Target, a minor tail protein or possibly one domain of it: MKFSGDYLYRARVVAYPEGSHHDVDYGGEIHTEPVPGWRPPGWRPEGNYIDIMNTDEFVWPVTNQVYASRTTAKKRADLLESFGATAVVERSSRIEWPEEAAS

Starting binder, a nanobody (VHH): QVQLVESGGGLVQAGGSLKVSCAASGRTSKPFLMAWFRQAPGKEREFVSGINGYGFKSYADSVKGRFTISRDNTKNTVSLQMDSLKPEDTAVYYCAASNNMDYGFEELLGGGYWGQGTQVTVSS

This is the structural model for those sequences.
Amino acid sequence: MKFSGDYLYRARVVAYPEGSHHDVDYGGEIHTEPVPGWRPPGWRPEGNYIDIMNTDEFVWPVTNQVYASRTTAKKRADLLESFGATAVVERSSRIEWPEEAAS
Amino acid sequence: QVQLVESGGGLVQAGGSLKVSCAASGRTSKPFLMAWFRQAPGKEREFVSGINGYGFKSYADSVKGRFTISRDNTKNTVSLQMDSLKPEDTAVYYCAASNNMDYGFEELLGGGYWGQGTQVTVSS
Repeated sequence: MKFSGDYLYRARVVAYPEGSHHDVDYGGEIHTEPVPGWRPPGWRPEGNYIDIMNTDEFVWPVTNQVYASRTTAKKRADLLESFGATAVVERSSRIEWPEEAAS
Repeated sequence: QVQLVESGGGLVQAGGSLKVSCAASGRTSKPFLMAWFRQAPGKEREFVSGINGYGFKSYADSVKGRFTISRDNTKNTVSLQMDSLKPEDTAVYYCAASNNMDYGFEELLGGGYWGQGTQVTVSS
């Protein structure tokens, strides 16, 4: 991967489809989690999916990765939206490196 | 560990067609994402096309409409059909893959598994 800019980018989900997630109480902490068995309308696992994911259930694409390229983050957002989510591309604040001692 | 083997390279005249294939094997024989990159002499390795476990496909602008990526689920093979070939498509074509679900295709350059490459030469 090449870094050529002052920013990092990520895809962030603004909203998941209605009914795709539910709240679960873990000892007083409420967590929002995917509903077991939910899948996007019309979606089914293709042959490689089951072997890769070790499940026939739909697994949402992960959203915890940052990218050097806005285009890569946009493709991730588009993938999420193809499954019914609303997603945005976010840009970090400007990346600042410590001043070099020899400057 | 995943081993990747490319095949199908060769010499073809401009305007012709060629299909390159990438077979994955090893303990995890079905990587989450697979992609084709190419490298011409004196140039950096560049993204050509890729596919992930959701069936999402991507193409570099320079090959859209001419190249088609496909996956054969029964043979664990990803293929790139290359039509309307031009001399500037001449390169070594590399297959790359990763099991990392948070990778986009560009992240393969820094952390993917790679094949040895197959030469594609397009003569005028």

The site combined a helical part of the target, including Tyr49, Ile52, Met53, Thr72, Lys75, Arg76, Leu79 and Phe83, with loop residues such as Asn48, Phe58, Val59, Pro61, Val62 and Tyr67. All three CDRs of the nanobody reached it. Residues were numbered sequentially along each chain, not by an antibody scheme, and every replacement was in the binder. All structures and binding outcomes were computed predictions, and none was measured in an assay. The starting nanobody served as the first working design.

The first variant combined p.Asn52Leu in CDR2 with p.Gly104Asp and p.Glu106Thr in CDR3. The original residues only grazed the target: Asn52 at Leu79, Gly104 at Tyr67, Thr72 and Arg76, and Glu106 at Thr72. It was predicted to bind far worse, had no reliable pose and was discarded. Such light contacts did not explain the loss, and no single replacement could be blamed.

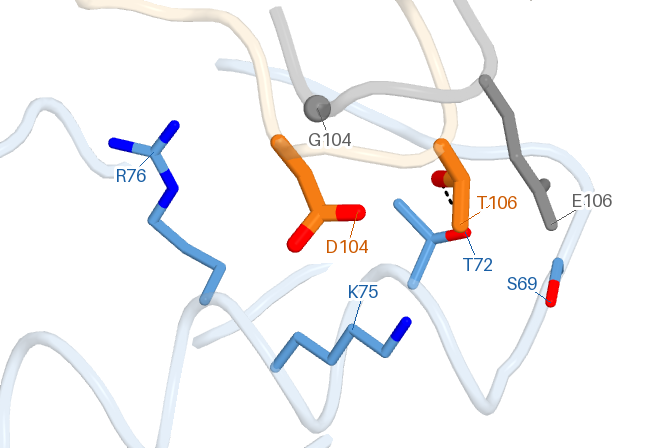
Binder p.Gly104Asp and p.Glu106Thr beside target Ser69, Thr72, Lys75 and Arg76, with old side chains gray, new ones orange and target residues blue. Here and below, any dashes link polar atoms that lie close in one sampled model; some don't hold up in repeat predictions, and the text doesn't count them.

Next, p.Phe56Tyr in CDR2 was paired with p.Met101Pro in CDR3. Phe56 had rested on target Leu79, while Met101 lay against target Met53 and made a backbone hydrogen bond to target Arg76. Predicted binding was about the same, and the working design was retained. Both new residues kept these contacts. Binder Lys30 and Pro31 gained backbone hydrogen bonds to target Asn48, and binder Glu107 left target Met1. Both positions appeared to accept another side chain able to cover the same nonpolar surface.

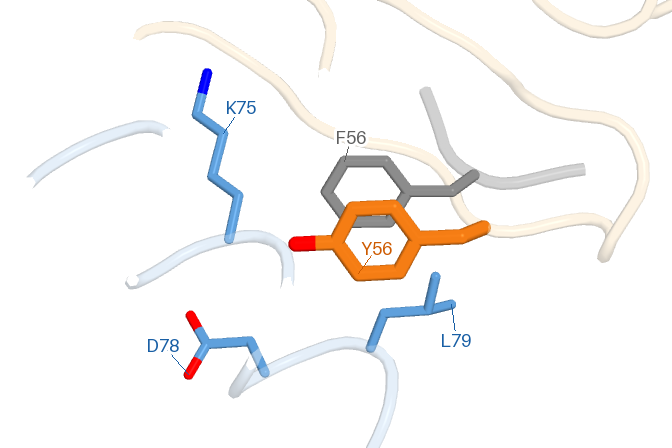
Binder p.Phe56Tyr with target Lys75, Asp78 and Leu79.

The single replacement p.Tyr54Phe removed a hydroxyl from CDR2. Tyr54 had sat among target Tyr49, Phe58, Pro61, Leu79 and Phe83, hydrogen-bonded to the backbone of target Val59. The variant was predicted to bind worse and was not kept. It could not be placed with confidence. Because phenylalanine retains the ring, the hydroxyl probably mattered by supplying a partner for a backbone polar group in an otherwise hydrophobic pocket.

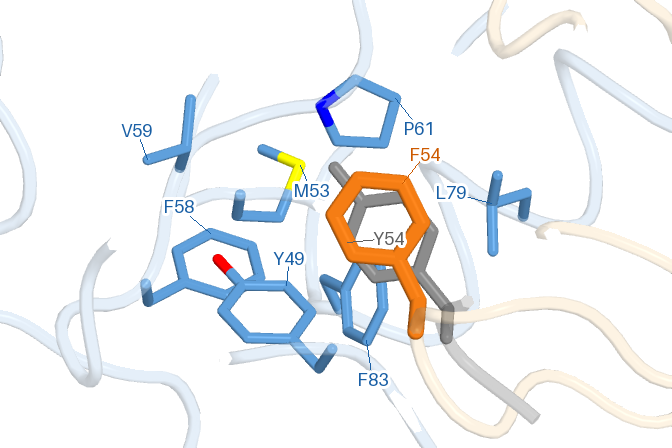
Binder p.Tyr54Phe among target Tyr49, Phe58, Val59, Pro61, Leu79 and Phe83.

Another variant carried p.Ser58Gln in CDR2 and p.Asp102Tyr in CDR3. Ser58 had been hydrogen-bonded to target Lys75, and Asp102 had touched target Val62 and Gln65, with backbone hydrogen bonds to target Tyr67 and Arg76. This pair was predicted to bind far worse, yielded no dependable pose and was dropped. Each replacement enlarged a small polar residue, so either could have crowded the interface.

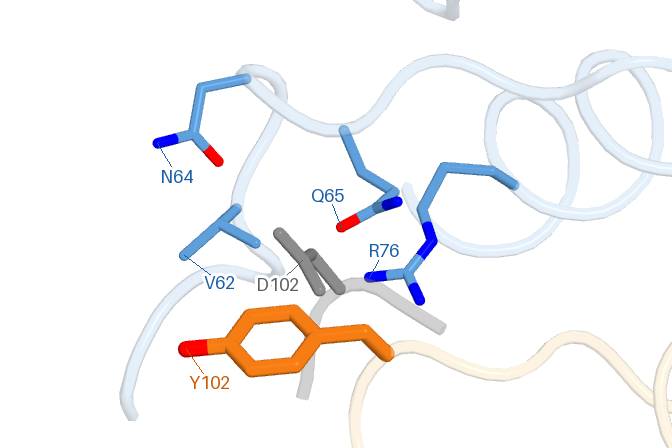
Binder p.Asp102Tyr near target Val62, Asn64, Gln65 and Arg76.

The replacement p.Lys30Arg in CDR1 was then tested with p.Met101Val and p.Gly104Asp. Lys30 had lain against target Asn48 and Asp51, forming a salt bridge with the latter. Met101 had contacted target Met53 and Arg76, and Gly104 had brushed target Tyr67, Thr72 and Arg76. The variant was predicted to bind better and became the working design.

Binder Asp104 now fitted against all three of those target residues, with a hydrogen bond to Tyr67 and a salt bridge to Arg76. Arg30 gave up target Asp51 but made a backbone hydrogen bond to target Asn48, and Val101 kept only the contact with target Met53. Elsewhere, binder Phe47 reached target Lys75, while binder Tyr54 left target Leu79 and gained a backbone hydrogen bond to target Trp43. A carboxylate facing an arginine was a plausible source of the gain, although it was not tested alone. It had also been present in the first variant, whose loss therefore more likely involved p.Asn52Leu or p.Glu106Thr.

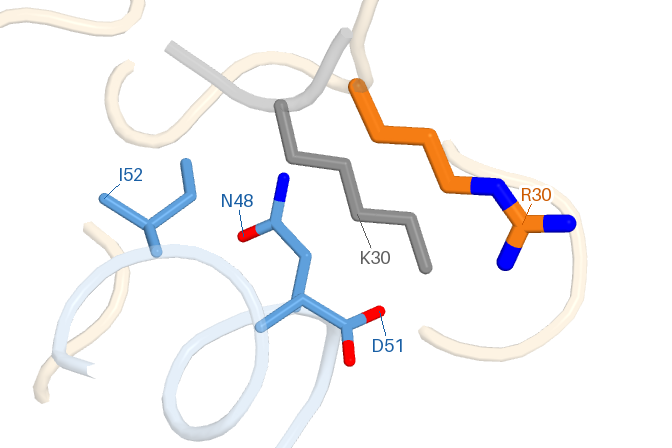
Binder p.Lys30Arg beside target Asn48, Asp51 and Ile52.

The following variant brought together p.Arg30His, p.Gly53Trp in CDR2 and p.Asp104Gln. Arg30 had contacted target Asn48, Gly53 had grazed target Glu46 and Tyr49, and Asp104 had engaged target Tyr67, Thr72 and Arg76. It was predicted to bind far worse and was set aside without a credible pose. Glutamine could not maintain the salt bridge, and tryptophan may have been too large for the space beside the glycine, but these effects were not separated.

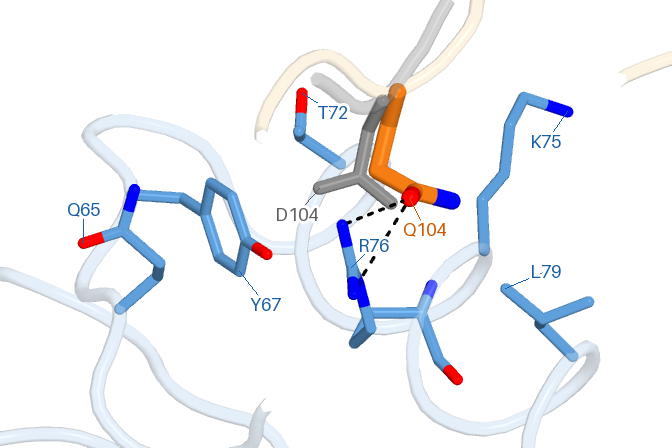
Binder p.Asp104Gln with target Gln65, Tyr67, Thr72, Lys75 and Arg76.

Within CDR3, p.Val101Leu was combined with p.Gly112Ser. Val101 had rested on target Met53, whereas Gly112 had no persistent target contact. The variant was predicted to bind far worse, lacked a settled pose and was rejected. The contacts offered no clear reason. Position 101 had already accommodated methionine, proline and valine, so size alone was an unlikely cause; leucine's shape or the loss of a flexible glycine might have disturbed the loop.

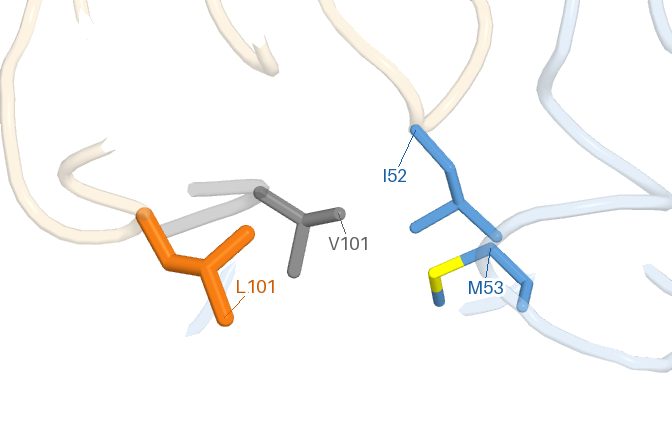
Binder p.Val101Leu next to target Ile52 and Met53.

The reversion p.Arg30Lys was tested alongside p.Phe32Pro, also in CDR1, and p.Ser58Thr. Arg30 had bonded to target Asn48, Phe32 had covered target Ile52 and Met53, and Ser58 by then only skimmed target Lys75. With these replacements the nanobody was predicted to bind far worse, and they were not adopted. No reliable pose emerged. Lysine had been compatible with the starting interface, so proline was the stronger suspect, since it both removed an aromatic ring and constrained the backbone.

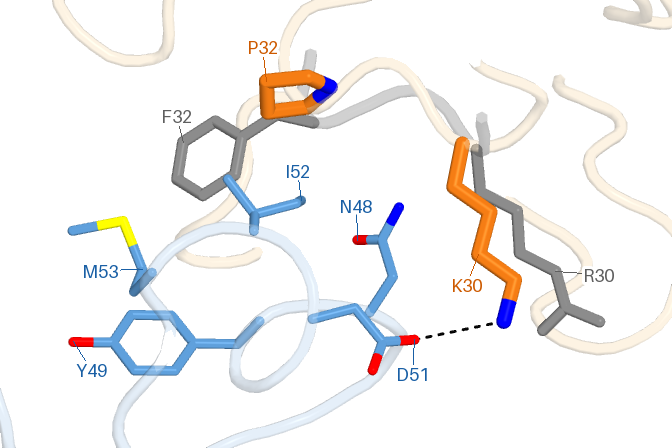
Binder p.Arg30Lys and p.Phe32Pro beside target Asn48, Tyr49, Asp51, Ile52 and Met53.

Adjacent CDR2 residues were exchanged in p.Gly53Glu and p.Tyr54Leu. Gly53 had lightly touched target Glu46 and Tyr49, while Tyr54 had filled its pocket and bonded to target Trp43 and Val59. The variant was predicted to bind far worse, could not be placed reliably and was discarded. Leucine offered neither ring nor hydroxyl, and the new glutamate may also have been repelled by target Glu46.

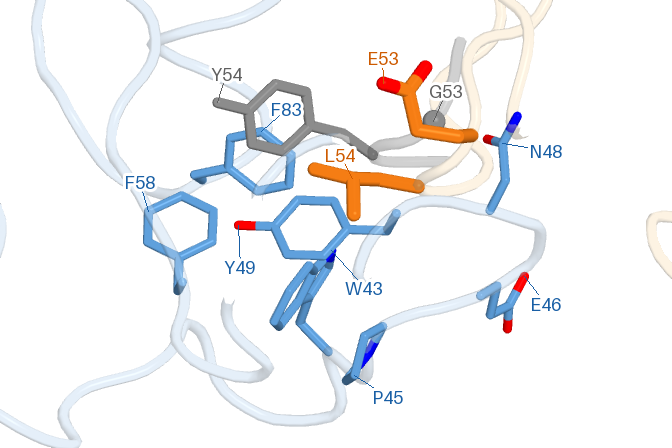
Binder p.Tyr54Leu and p.Gly53Glu, superposed on the working design's pose, with target Trp43, Glu46, Tyr49, Phe58 and Phe83.

In a further variant, p.Phe32Ile accompanied p.Asp102Tyr. Phe32 had lain on target Ile52 and Met53, and Asp102 had touched target Val62, with backbone hydrogen bonds to target Gln65 and Arg76. This combination was predicted to bind far worse and was abandoned, its pose unresolved. A second loss with Tyr102 suggested that a bulky ring fitted poorly there, although isoleucine may also have been an inadequate substitute for the flat face of Phe32.

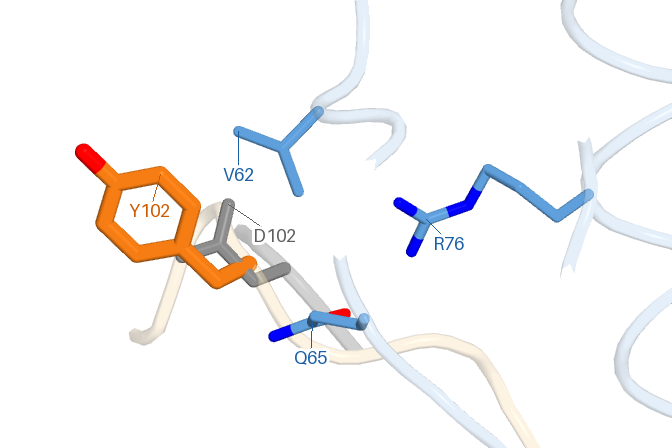
Binder p.Asp102Tyr against target Val62, Gln65 and Arg76.

The replacement p.Tyr54Phe was revisited together with p.Phe105Tyr in CDR3. Tyr54 had occupied the pocket beside target Val59, and Phe105 had made only glancing contact with target Lys75. The variant was predicted to bind far worse and gave no trustworthy pose, so the working design stood. This agreed with the earlier loss on removing the Tyr54 hydroxyl, and the contribution of Tyr105 remained unknown.

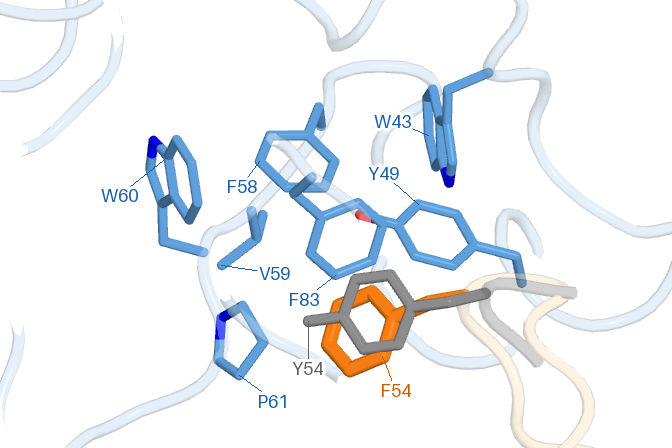
Binder p.Tyr54Phe surrounded by target Trp43, Tyr49, Phe58, Val59, Pro61 and Phe83.

Next came p.Pro31Ile in CDR1 and p.Gly111Ala in CDR3. Pro31 had made a backbone hydrogen bond to target Asn48, and Gly111 had no lasting target contact. The pair was predicted to bind better and was carried into the working design. Ile31 preserved the bond, and Ala111 remained clear of the target. Binder Thr28 took over from Arg30 in bonding to target Asn48, binder Phe32 extended onto target Tyr49, and Arg71 of the nanobody framework formed a salt bridge with target Glu46. Removing the proline may have let CDR1 settle differently, but an effect of alanine on CDR3 could not be excluded.

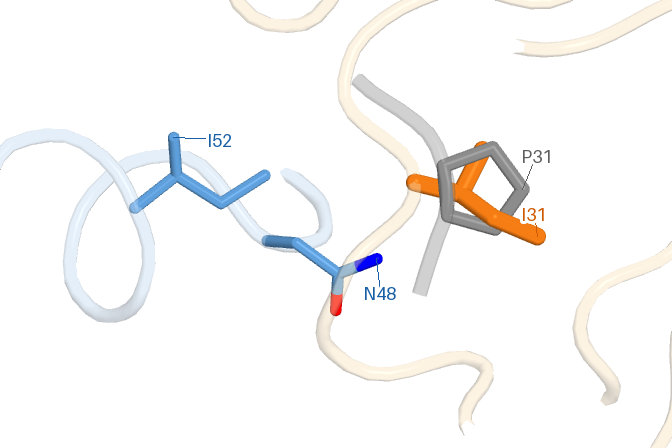
Binder p.Pro31Ile near target Asn48 and Ile52.

The replacement p.Tyr54Asp was examined alone. The tyrosine had contacted target Tyr49, Phe58, Val59, Pro61 and Phe83, with hydrogen bonds to target Trp43 and Val59. The variant was predicted to bind far worse, had no convincing pose and was not retained. Aspartate probably left the pocket unfilled and put a charge among nonpolar groups, indicating that polarity alone could not stand in for tyrosine.

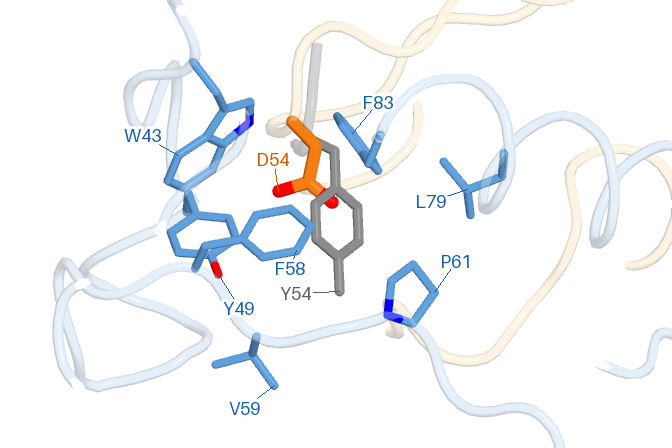
Binder p.Tyr54Asp, superposed on the working design's pose, with target Trp43, Tyr49, Phe58, Val59, Pro61 and Phe83.

The glycines flanking Tyr54 were exchanged in p.Gly53Ile and p.Gly55Asn, together with p.Glu107Leu in CDR3. All three had been marginal contacts: Gly53 with target Glu46 and Tyr49, Gly55 with target Glu46, and Glu107 with target Gln65 and Tyr67. The variant was predicted to bind far worse and was dropped, again without a reliable pose. Every variant that added a side chain at position 53 had fared poorly, suggesting that the loop needed glycine's small size or flexibility, though that position was never changed alone.

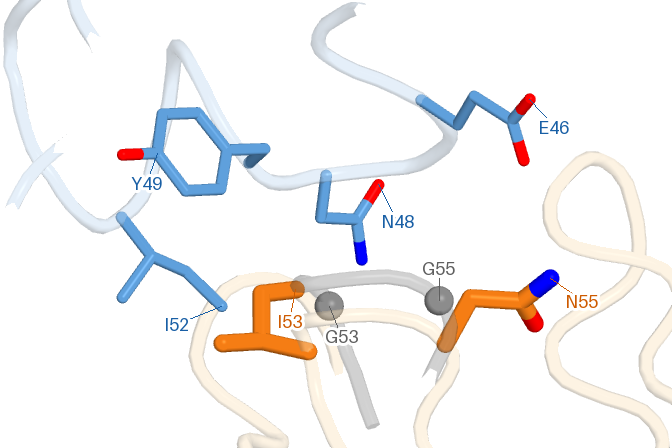
Binder p.Gly53Ile and p.Gly55Asn beside target Glu46, Asn48, Tyr49 and Ile52.

Another variant joined p.Tyr54Phe to p.Asp102Arg and p.Tyr103Phe in CDR3. Tyr54 had bonded to target Val59 from its pocket, Asp102 had contacted target Val62, Gln65 and Arg76, and Tyr103 had just brushed target Arg76. It was predicted to bind far worse, could not be positioned with confidence and was rejected. Besides the missing Tyr54 hydroxyl, a long cationic side chain close to target Arg76 may have been unfavorable.

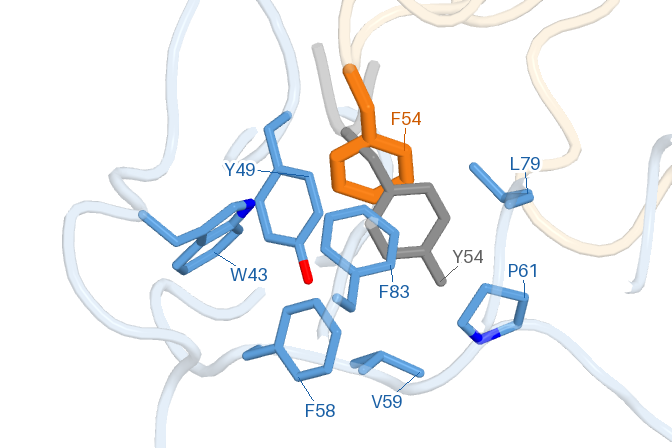
Binder p.Tyr54Phe with target Trp43, Tyr49, Phe58, Val59, Pro61 and Phe83.

The replacement p.Phe56Tyr was then coupled with the reversion p.Asp104Gly. Phe56 had rested on target Asp78, Leu79 and Ser82, and Asp104 had contacted target Tyr67, Thr72 and Arg76. The variant was predicted to bind worse, leaving the working design unchanged. Tyr56 kept its contacts, but Gly104 lost the hydrogen bond and salt bridge and merely grazed target Thr72 and Arg76. Binder Phe32 also left target Tyr49 and Met53, and binder Asp102 lost its bond to target Gln65, while binder Glu107 gained contact with target Tyr67. Since Tyr56 had been tolerated earlier, the missing carboxylate was the likelier cause.

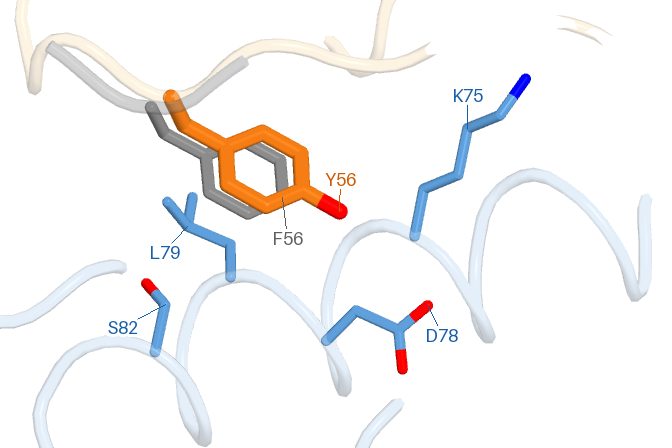
Binder p.Phe56Tyr alongside target Lys75, Asp78, Leu79 and Ser82.

The single replacement p.Met34Thr altered a CDR1 residue with no sustained target contact. This variant was predicted to bind better and became the working design. Thr34 did not engage the target either, so its contacts did not explain the gain. Position 34 usually points into the nanobody core, and a smaller residue may have adjusted how the loops were supported.

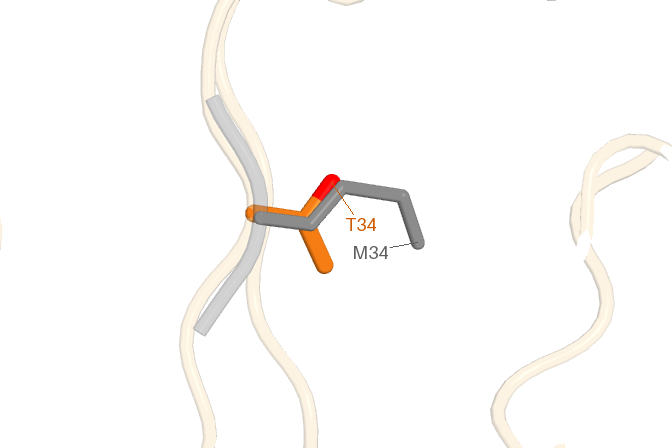
Binder p.Met34Thr, with no target residue close enough to be drawn.

That design was the best overall and carried p.Lys30Arg, p.Pro31Ile, p.Met34Thr, p.Met101Val, p.Gly104Asp and p.Gly111Ala. It was predicted to bind far better than the starting nanobody, with a confidently modelled interface that also included a salt bridge between binder Glu106 and target Lys75.

Final design: QVQLVESGGGLVQAGGSLKVSCAASGRTSRIFLTAWFRQAPGKEREFVSGINGYGFKSYADSVKGRFTISRDNTKNTVSLQMDSLKPEDTAVYYCAASNNVDYDFEELLGAGYWGQGTQVTVSS

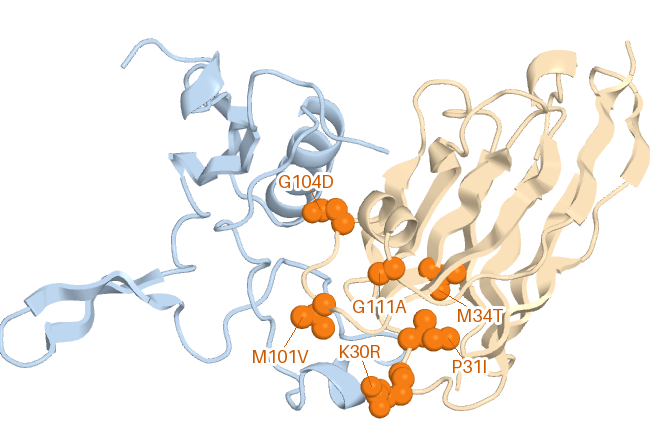
The whole final complex, with the target pale blue, the binder pale orange and side chains that differ from the start shown as orange spheres.

The predictions most clearly favored tyrosine at binder position 54, its ring among target Tyr49, Phe58, Pro61 and Phe83 and its hydroxyl within reach of the Val59 backbone. They also favored aspartate at binder position 104, facing target Arg76 and Tyr67, with binder Asp102 and Glu106 retained near the same basic helix. Nonpolar target surfaces were covered by binder Phe32 on Tyr49, Ile52 and Met53, by binder Val101 on Met53, and by an aromatic ring at binder position 56 on Leu79. Backbone hydrogen bonds from CDR1 to target Asn48 and the salt bridge from binder Arg71 to target Glu46 completed the main contacts, while binder Thr34 was favored away from the interface.

The predictions argued against replacing binder Tyr54, even with phenylalanine. On weaker evidence, because the replacements came in combination, they also disfavored adding a side chain at binder position 53, removing the ring at 32, placing a large residue at 102 or losing the negative charge at 104.